User: The target is a bacterial secondary thiamine-phosphate synthase enzyme.

Target sequence: MHVFIKHTSASLTINENADPSVRTDFESHFNHMVPEDQLYYTHTMEGSDDMPSHLKSSILGSSISIPITDGQLNLGTWQGIYLCEHRNRGGGRSVIVTIHGDDCRN

Starting minibinder: LPRRPFTVHIELDFRPERDRPEVDIHLPPEVPVERFRARIERSPGGIFILPQYAGEPAARASDEGYERTVTRNPDGSTTVRVRQL

Predicted complex (target, then binder):
């Protein structure tokens, strides 16, 4: 299974889906790693969160691939698919899921 | 008989800016609605857990904390809306 996000300011990754504190710390860390309003940012016309969102999106990536085994997603027990929204007001986000396989007979 | 390859495209439209974030899952006619587990968990700062494709029809799972609406479209496609309560 392939998953692709059609945006430059939101991203996809795989991380723990069991403990919400992982998601809280994930968000806080990326906001610390890529702060707003850096002096070297020249792309400033779309708000202070826009250039950081492009950087976070490039670091985290726009696609993931998950193997399918015996008709199931072969994920580890704690793995979830993250959509990471990096904008405060980014609007709707479009994601395309593509599933490849062969029909099993008998 | 040789195995035939298949490819399925599923579109998800996220609306994270609403008071309760929601996703629309646009299923083509060949995809059973039961193959998607409807969970969206918002964290502070906009991280969401996507609905998961099961490959086979999932057993009746609890939708606790979620509203799930299934709409059959005139073209034979299905829209599944999932919203966190």
């Amino acid at each position: 299974m392939h998953v692709f996000i059609k945006h430059t300011s939101a991203s996809l990754t795989i991380n723990e889906n069991a403990d919400p504190s992982v998601r809280t710390d994930f968000e806080s860390h990326f906001n610390h790693m890529v702060p707003e309003d850096q002096l070297y940012y020249t792309h400033t016309m779309e708000g202070s969160d826009d250039m950081p969102s492009h950087l976070k999106s490039s670091i985290l990536g726009s696609s993931i691939s998950i193997p399918i085994t015996d008709g199931q997603l072969n994920l580890g027990t704690w793995q979830g698919i993250y959509l990471c929204e990096h904008r405060n007001r980014g609007g709707g986000r479009s994601v395309i899921v593509t599933i490849h396989g062969d029909d099993c007979r008998n | 008989l040789p195995r035939r390859p298949f490819t399925v495209h599923i579109e998800l439209d996220f609306r994270p800016e609403r008071d309760r974030p929601e996703v629309d899952i646009h299923l083509p006619p060949e995809v059973p609605v039961e193959r998607f587990r409807a969970r969206i968990e918002r964290s502070p700062g906009g991280i969401f857990i996507l609905p998961q494709y099961a490959g086979e029809p999932a057993a009746r799972a609890s939708d606790e904390g979620y509203e799930r609406t299934v709409t059959r479209n005139p073209d034979g496609s299905t829209t599944v809306r999932v919203r966190q309560l």

Advisor: Every structure and binding outcome here is predicted; none is measured.

User: Binder V8 and I10 form backbone hydrogen bonds with target I99 and V97. How does V8I/I10T change binding?

Advisor: It erodes predicted binding, so the starting design remains the template. The variant cannot be placed reliably on the target, leaving no contacts to explain the loss.

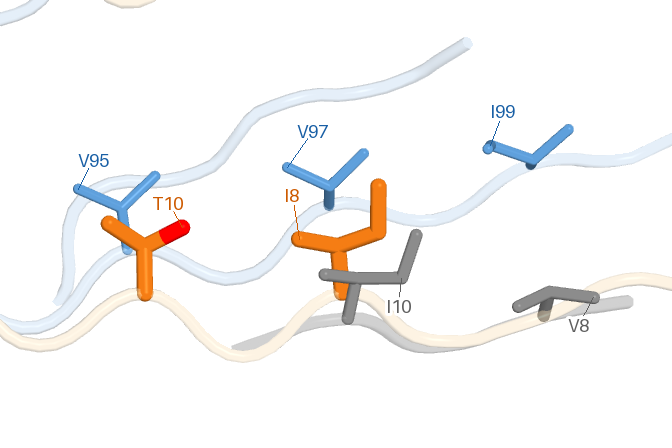
V8I/I10T is overlaid on the template's pose beside target V95, V97 and I99, with old side chains gray, new ones orange and target residues blue. Here and below, any dashes link polar atoms that lie close in one sampled model; the text counts only contacts that most of the models share.

User: Binder L1 has no stable contact, while S43 hydrogen-bonds to target R23. Should L1W/S43E keep, gain or lose binding?

Advisor: It is expected to lose binding. W1 finds no steady partner, and E43 forms a salt bridge with target R23. That looks attractive, so the contacts do not explain the decline.

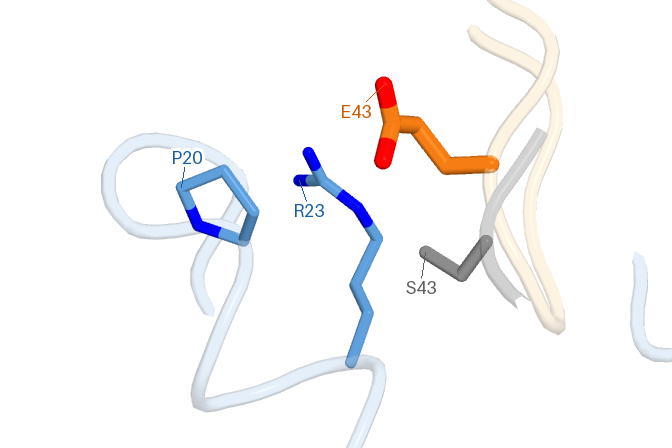
S43E is shown with target P20 and R23.

User: Binder F6 lies against target I99, G101 and D102, E11 against target I96, and L50 against target I81 and L83. How does F6P/E11W/L50F rank against the template?

Advisor: Below it in predicted binding. W11 adds target K6, and F50 trades target L83 for V3, V95 and V97. P6 loses the backbone bond to target G101, and binder R3 and R4 lose contacts too. Proline lacks an amide hydrogen and may fray the strand, though its effect is not isolated.

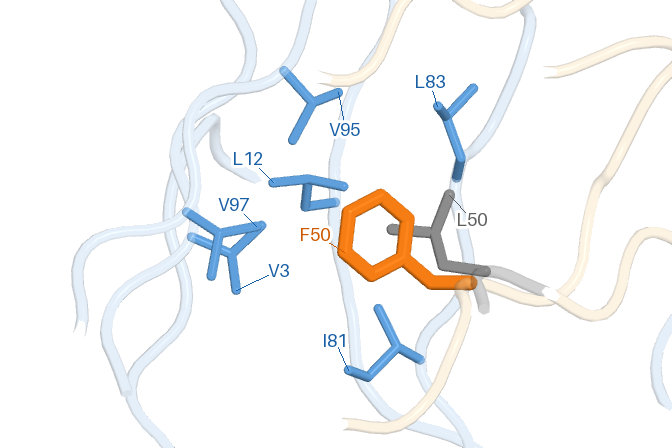
L50F is shown among target V3, L12, I81, L83, V95 and V97.

User: Binder R3 rests on target D102, E41 forms a salt bridge with target R23, and G45 grazes target E27 and E85. Is binding lower or higher after R3K/E41Y/G45R?

Advisor: Much lower, by prediction, with no dependable placement. Removing the salt bridge or replacing a flexible loop glycine could contribute.

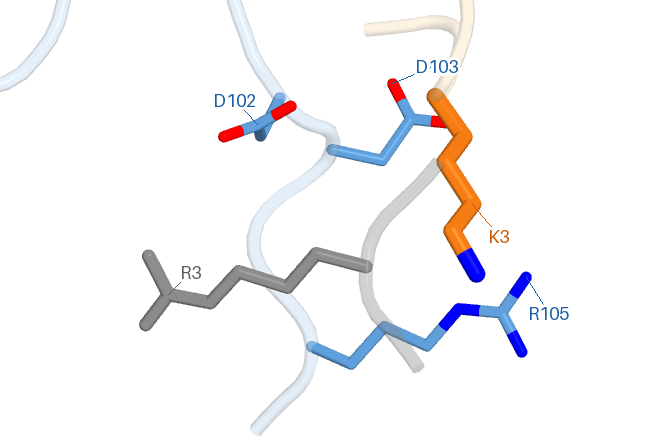
R3K is overlaid on the template's pose near target D102, D103 and R105.

User: Binder F6 and L12 pair with the backbone of target G101 and V95, and E17 touches target G91. Is F6H/L12I/E17D favorable for binding?

Advisor: No, it is predicted to be unfavorable. H6 and I12 now pair with target I99 and R93, so the strand has slipped by two residues. A salt bridge from D17 to target R89 apparently does not compensate.

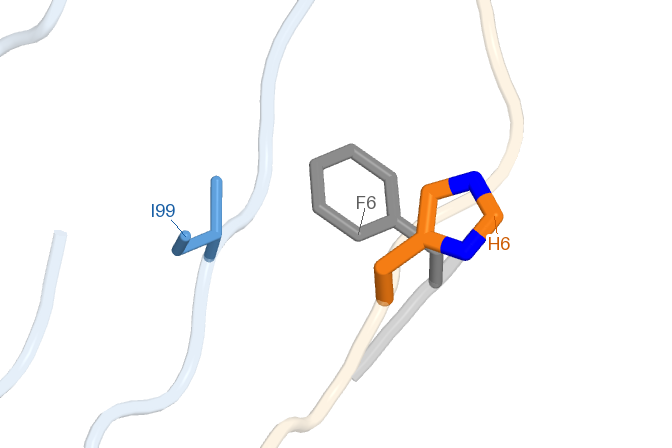
F6H is shown by target I99, with the old binder overlaid on the new pose.

User: Binder F6 sits on target I99, G101 and D102, P44 brushes target T24 and E27, and Q52 brushes target L73. What does F6L/P44R/Q52M do?

Advisor: It weakens predicted binding. No trustworthy arrangement of the complex emerges, so the cause stays open.

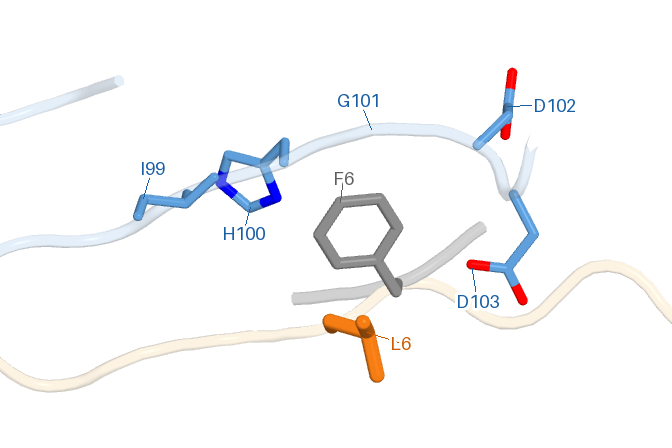
F6L is overlaid on the template's pose along target I99 to D103.

User: Binder I47 contacts target R23, F26 and Y82, while A54 only skims target G71. Should I47N/A54L keep, gain or lose binding?

Advisor: It is expected to gain a great deal, and becomes the template. N47 keeps only target F26, though binder I49 picks up target R23 and Y82. L54 reaches target I68, L73 and I99. Covering this hydrophobic patch, beyond alanine's reach, plausibly drives the gain, although the mutations arrive together.

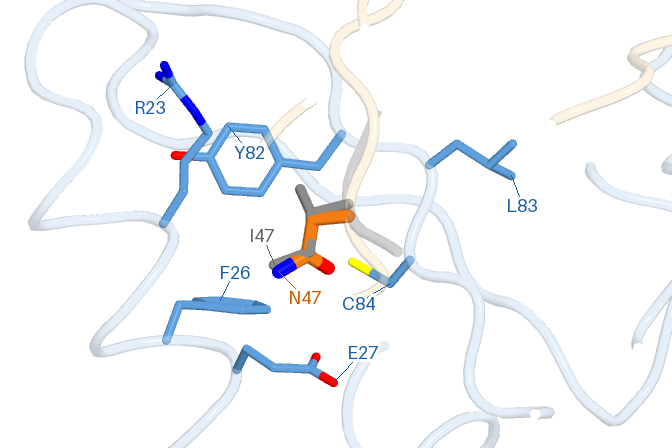
I47N is shown with target R23, F26, E27 and Y82 to C84.

User: Binder R4 pairs with the backbone of target D103, P2 grazes target R105, and P5 grazes target H100 to D102. Where does P2Q/R4K/P5N rank?

Advisor: Far below the new template in predicted binding. All three new residues make only glancing contacts, and the bond to target D103 disappears. The rigid prolines may have held the start of this strand in position.

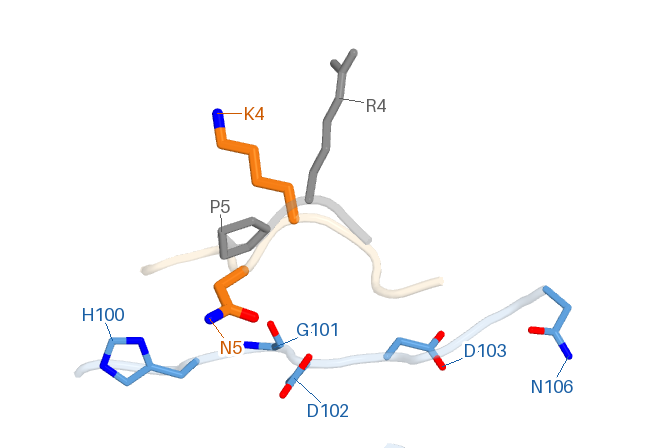
R4K/P5N is shown beside target H100 to D103 and N106.

User: Binder F6 engages target H100 to D103, and L54 covers target I68, L73 and I99. Is binding lower or higher after F6L/L54A?

Advisor: Much lower, as modelled. The binder shifts, L6 merely brushes target I99, and A54 hardly reaches target Q72. Binder R4 and H9 also lose hydrogen bonds. Shrinking both side chains probably removes anchoring, though their shares cannot be separated.

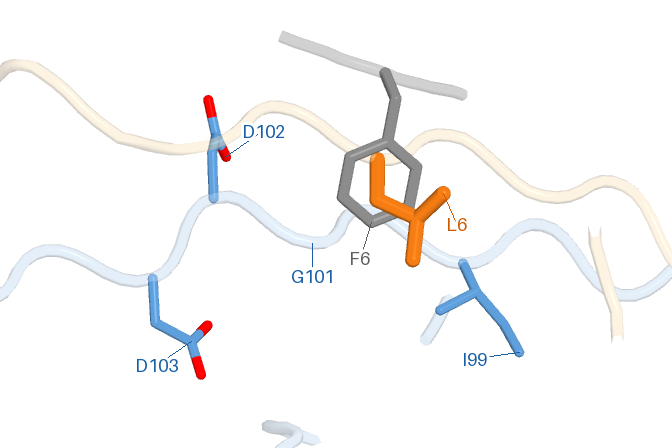
F6L is shown with target I99 and G101 to D103.

User: Binder L1 skims target R105, F14 lies on target L83, R93 and V95, and I49 on target R23 and Y82. Is L1D/F14W/I49L favorable?

Advisor: No, the prediction is strongly unfavorable, and gives no reliable pose. Tryptophan may be too bulky at 14, or leucine may suit the strand less than isoleucine, but both are guesses.

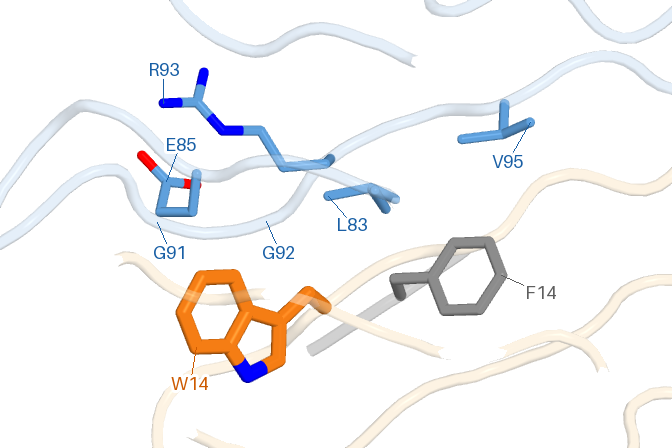
F14W is shown among target L83, E85, G91 to R93 and V95.

User: Binder L1 and Y53 lightly touch target R105 and L73, respectively, and L54 sits on target I68, L73 and I99. How does L1T/Y53I/L54Y change binding?

Advisor: It erodes computed binding. T1 has no lasting contact, I53 meets target M1, and Y54 lies on target G71 and Q72. Tyrosine may be too large or polar for the patch leucine occupies.

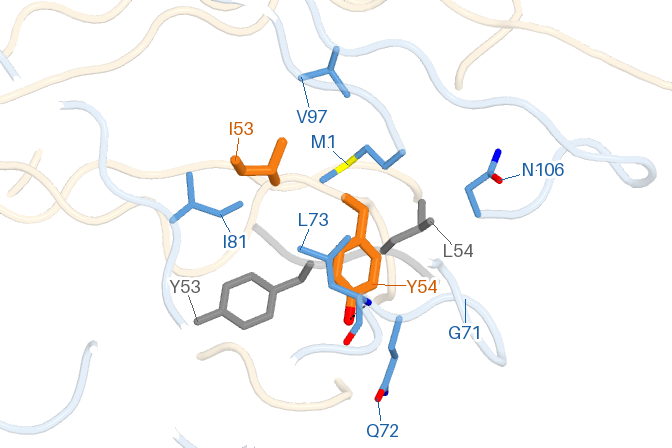
Y53I/L54Y is shown with target residues including M1, G71, Q72 and L73.

User: Binder N47 touches target F26, Q52 touches target M1 and I81, and P57 touches target Q72. Should N47I/Q52I/P57A keep, gain or lose binding?

Advisor: A gain is predicted, and this variant becomes the template. I47 contacts target R23, F26, Y82 and C84, I52 adds target L73, and A57 only grazes target Q72. Replacing two polar amides with isoleucines likely suits these largely hydrophobic surfaces. Restoring I47 also suggests that A54L carried the earlier gain.

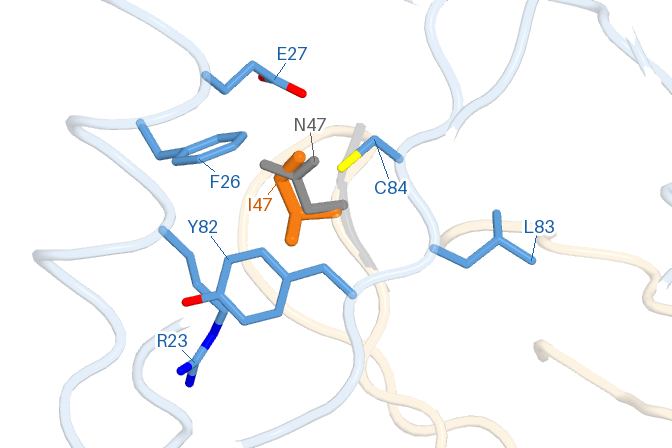
N47I is shown with target R23, F26, E27 and Y82 to C84.

User: Binder R4, F6 and L50 form backbone bonds with target D103, G101 and I81, respectively. How does R4E/F6Q/L50Y rank?

Advisor: Far below the template in predicted binding. Y50 preserves leucine's contacts, but E4 disengages, and Q6 keeps its backbone bond while losing the packing against target G101 and D102. Losing the ring may matter, as may placing a negative charge near target D102 and D103.

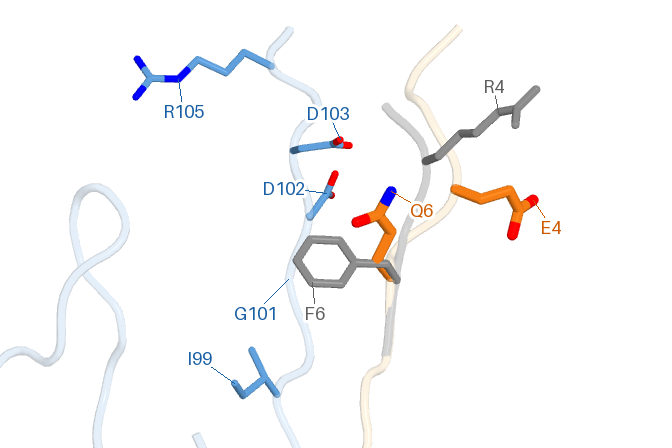
R4E/F6Q is shown beside target I99, G101 to D103 and R105.

User: Binder R4 bonds to target D103, and G45 just reaches target E27. Is binding lower or higher after R4Y/G45N?

Advisor: Neither; predicted binding is essentially the same, and the template stays. Y4 loses the backbone bond, while N45 hydrogen-bonds to the backbone of target R23 and rests on target E27. The effects may cancel, or both may be small.

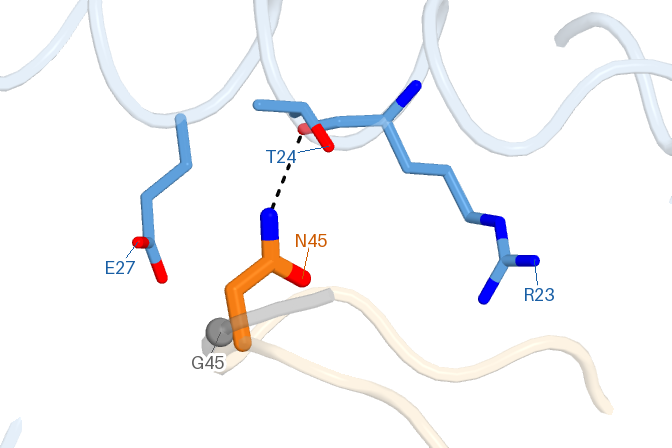
G45N is shown with target R23, T24 and E27.

User: Binder T7 hydrogen-bonds to and lies against target H100, and V8 pairs with target I99. Is T7H/V8K favorable?

Advisor: It is predicted to be neutral and is not carried forward. H7 and K8 retain those contacts, probably because histidine can also hydrogen-bond and position 8 pairs through its backbone.

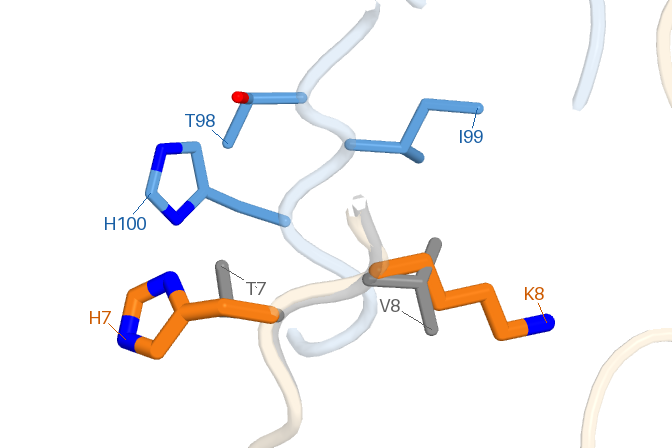
T7H/V8K is shown along target T98, I99 and H100.

User: Binder L1 brushes target N106, and R3 leans on target D102 and C104. What does L1A/R3E do?

Advisor: It leaves predicted binding as is, and the template unchanged. A1 rests on target N106, and E3 keeps both contacts despite the like charge of target D102. Charge seems to matter little at this loop position.

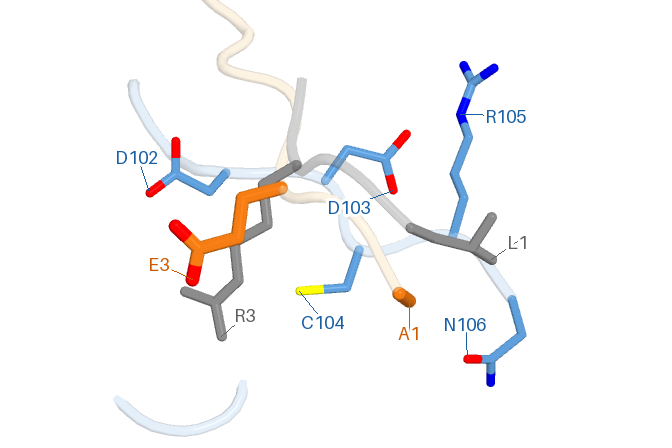
L1A/R3E is shown beside target D102 to N106.

User: Binder F14 contacts target L83, R93 and V95, E17 has no steady partner, and F48 lies on target L83. Should F14V/E17R/F48Y keep, gain or lose binding?

Advisor: It is expected to keep it, without replacing the template. Backbone bonds at 14 and 48 persist, V14 packs only against target L83, and Y48 turns to target E85. R17 hydrogen-bonds to the backbone of target E85 and R87, perhaps offsetting the lost packing.

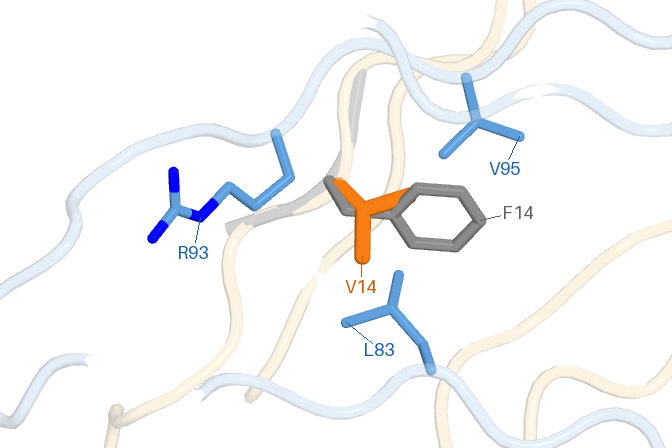
F14V is shown with target L83, R93 and V95.

User: Which design is best overall?

Advisor: The one carrying Q52I/A54L/P57A relative to the start. Its predicted binding is far better, and its interface is modelled with confidence.

Final sequence: LPRRPFTVHIELDFRPERDRPEVDIHLPPEVPVERFRARIERSPGGIFILPIYLGEAAARASDEGYERTVTRNPDGSTTVRVRQL

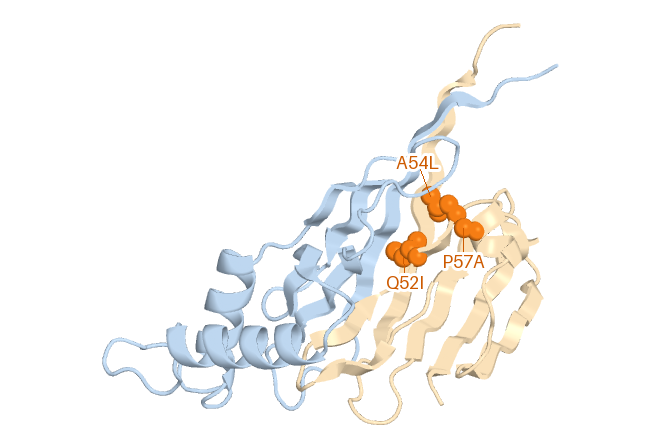
The final complex shows the target in pale blue, the binder in pale orange, and side chains that differ from the start as orange spheres.

User: What does this target want from a binder?

Advisor: The predictions favor two stretches of backbone pairing: binder residues 4 to 14 along target D103 to R93, and binder 46 to 50 along target E85 to I81.

Around them, they favor aliphatic side chains: leucine at binder 54 against target I68 and L73, isoleucine at 52 against target M1, L73 and I81, and isoleucine at 47 against target F26 and Y82. Binder F6 and L50 appear worth keeping, since every variant replacing either ranks lower, though always alongside other mutations. Binder positions 1, 3, 7 and 8 tolerate some substitutions, and 14 accepts valine in combination with E17R/F48Y.

The predictions argue against shifting the first strand's register, replacing the prolines around its start, or putting alanine or tyrosine at 54. An added salt bridge is no assurance of better predicted binding; the variants that improve preserve the strand pairing and extend hydrophobic contact.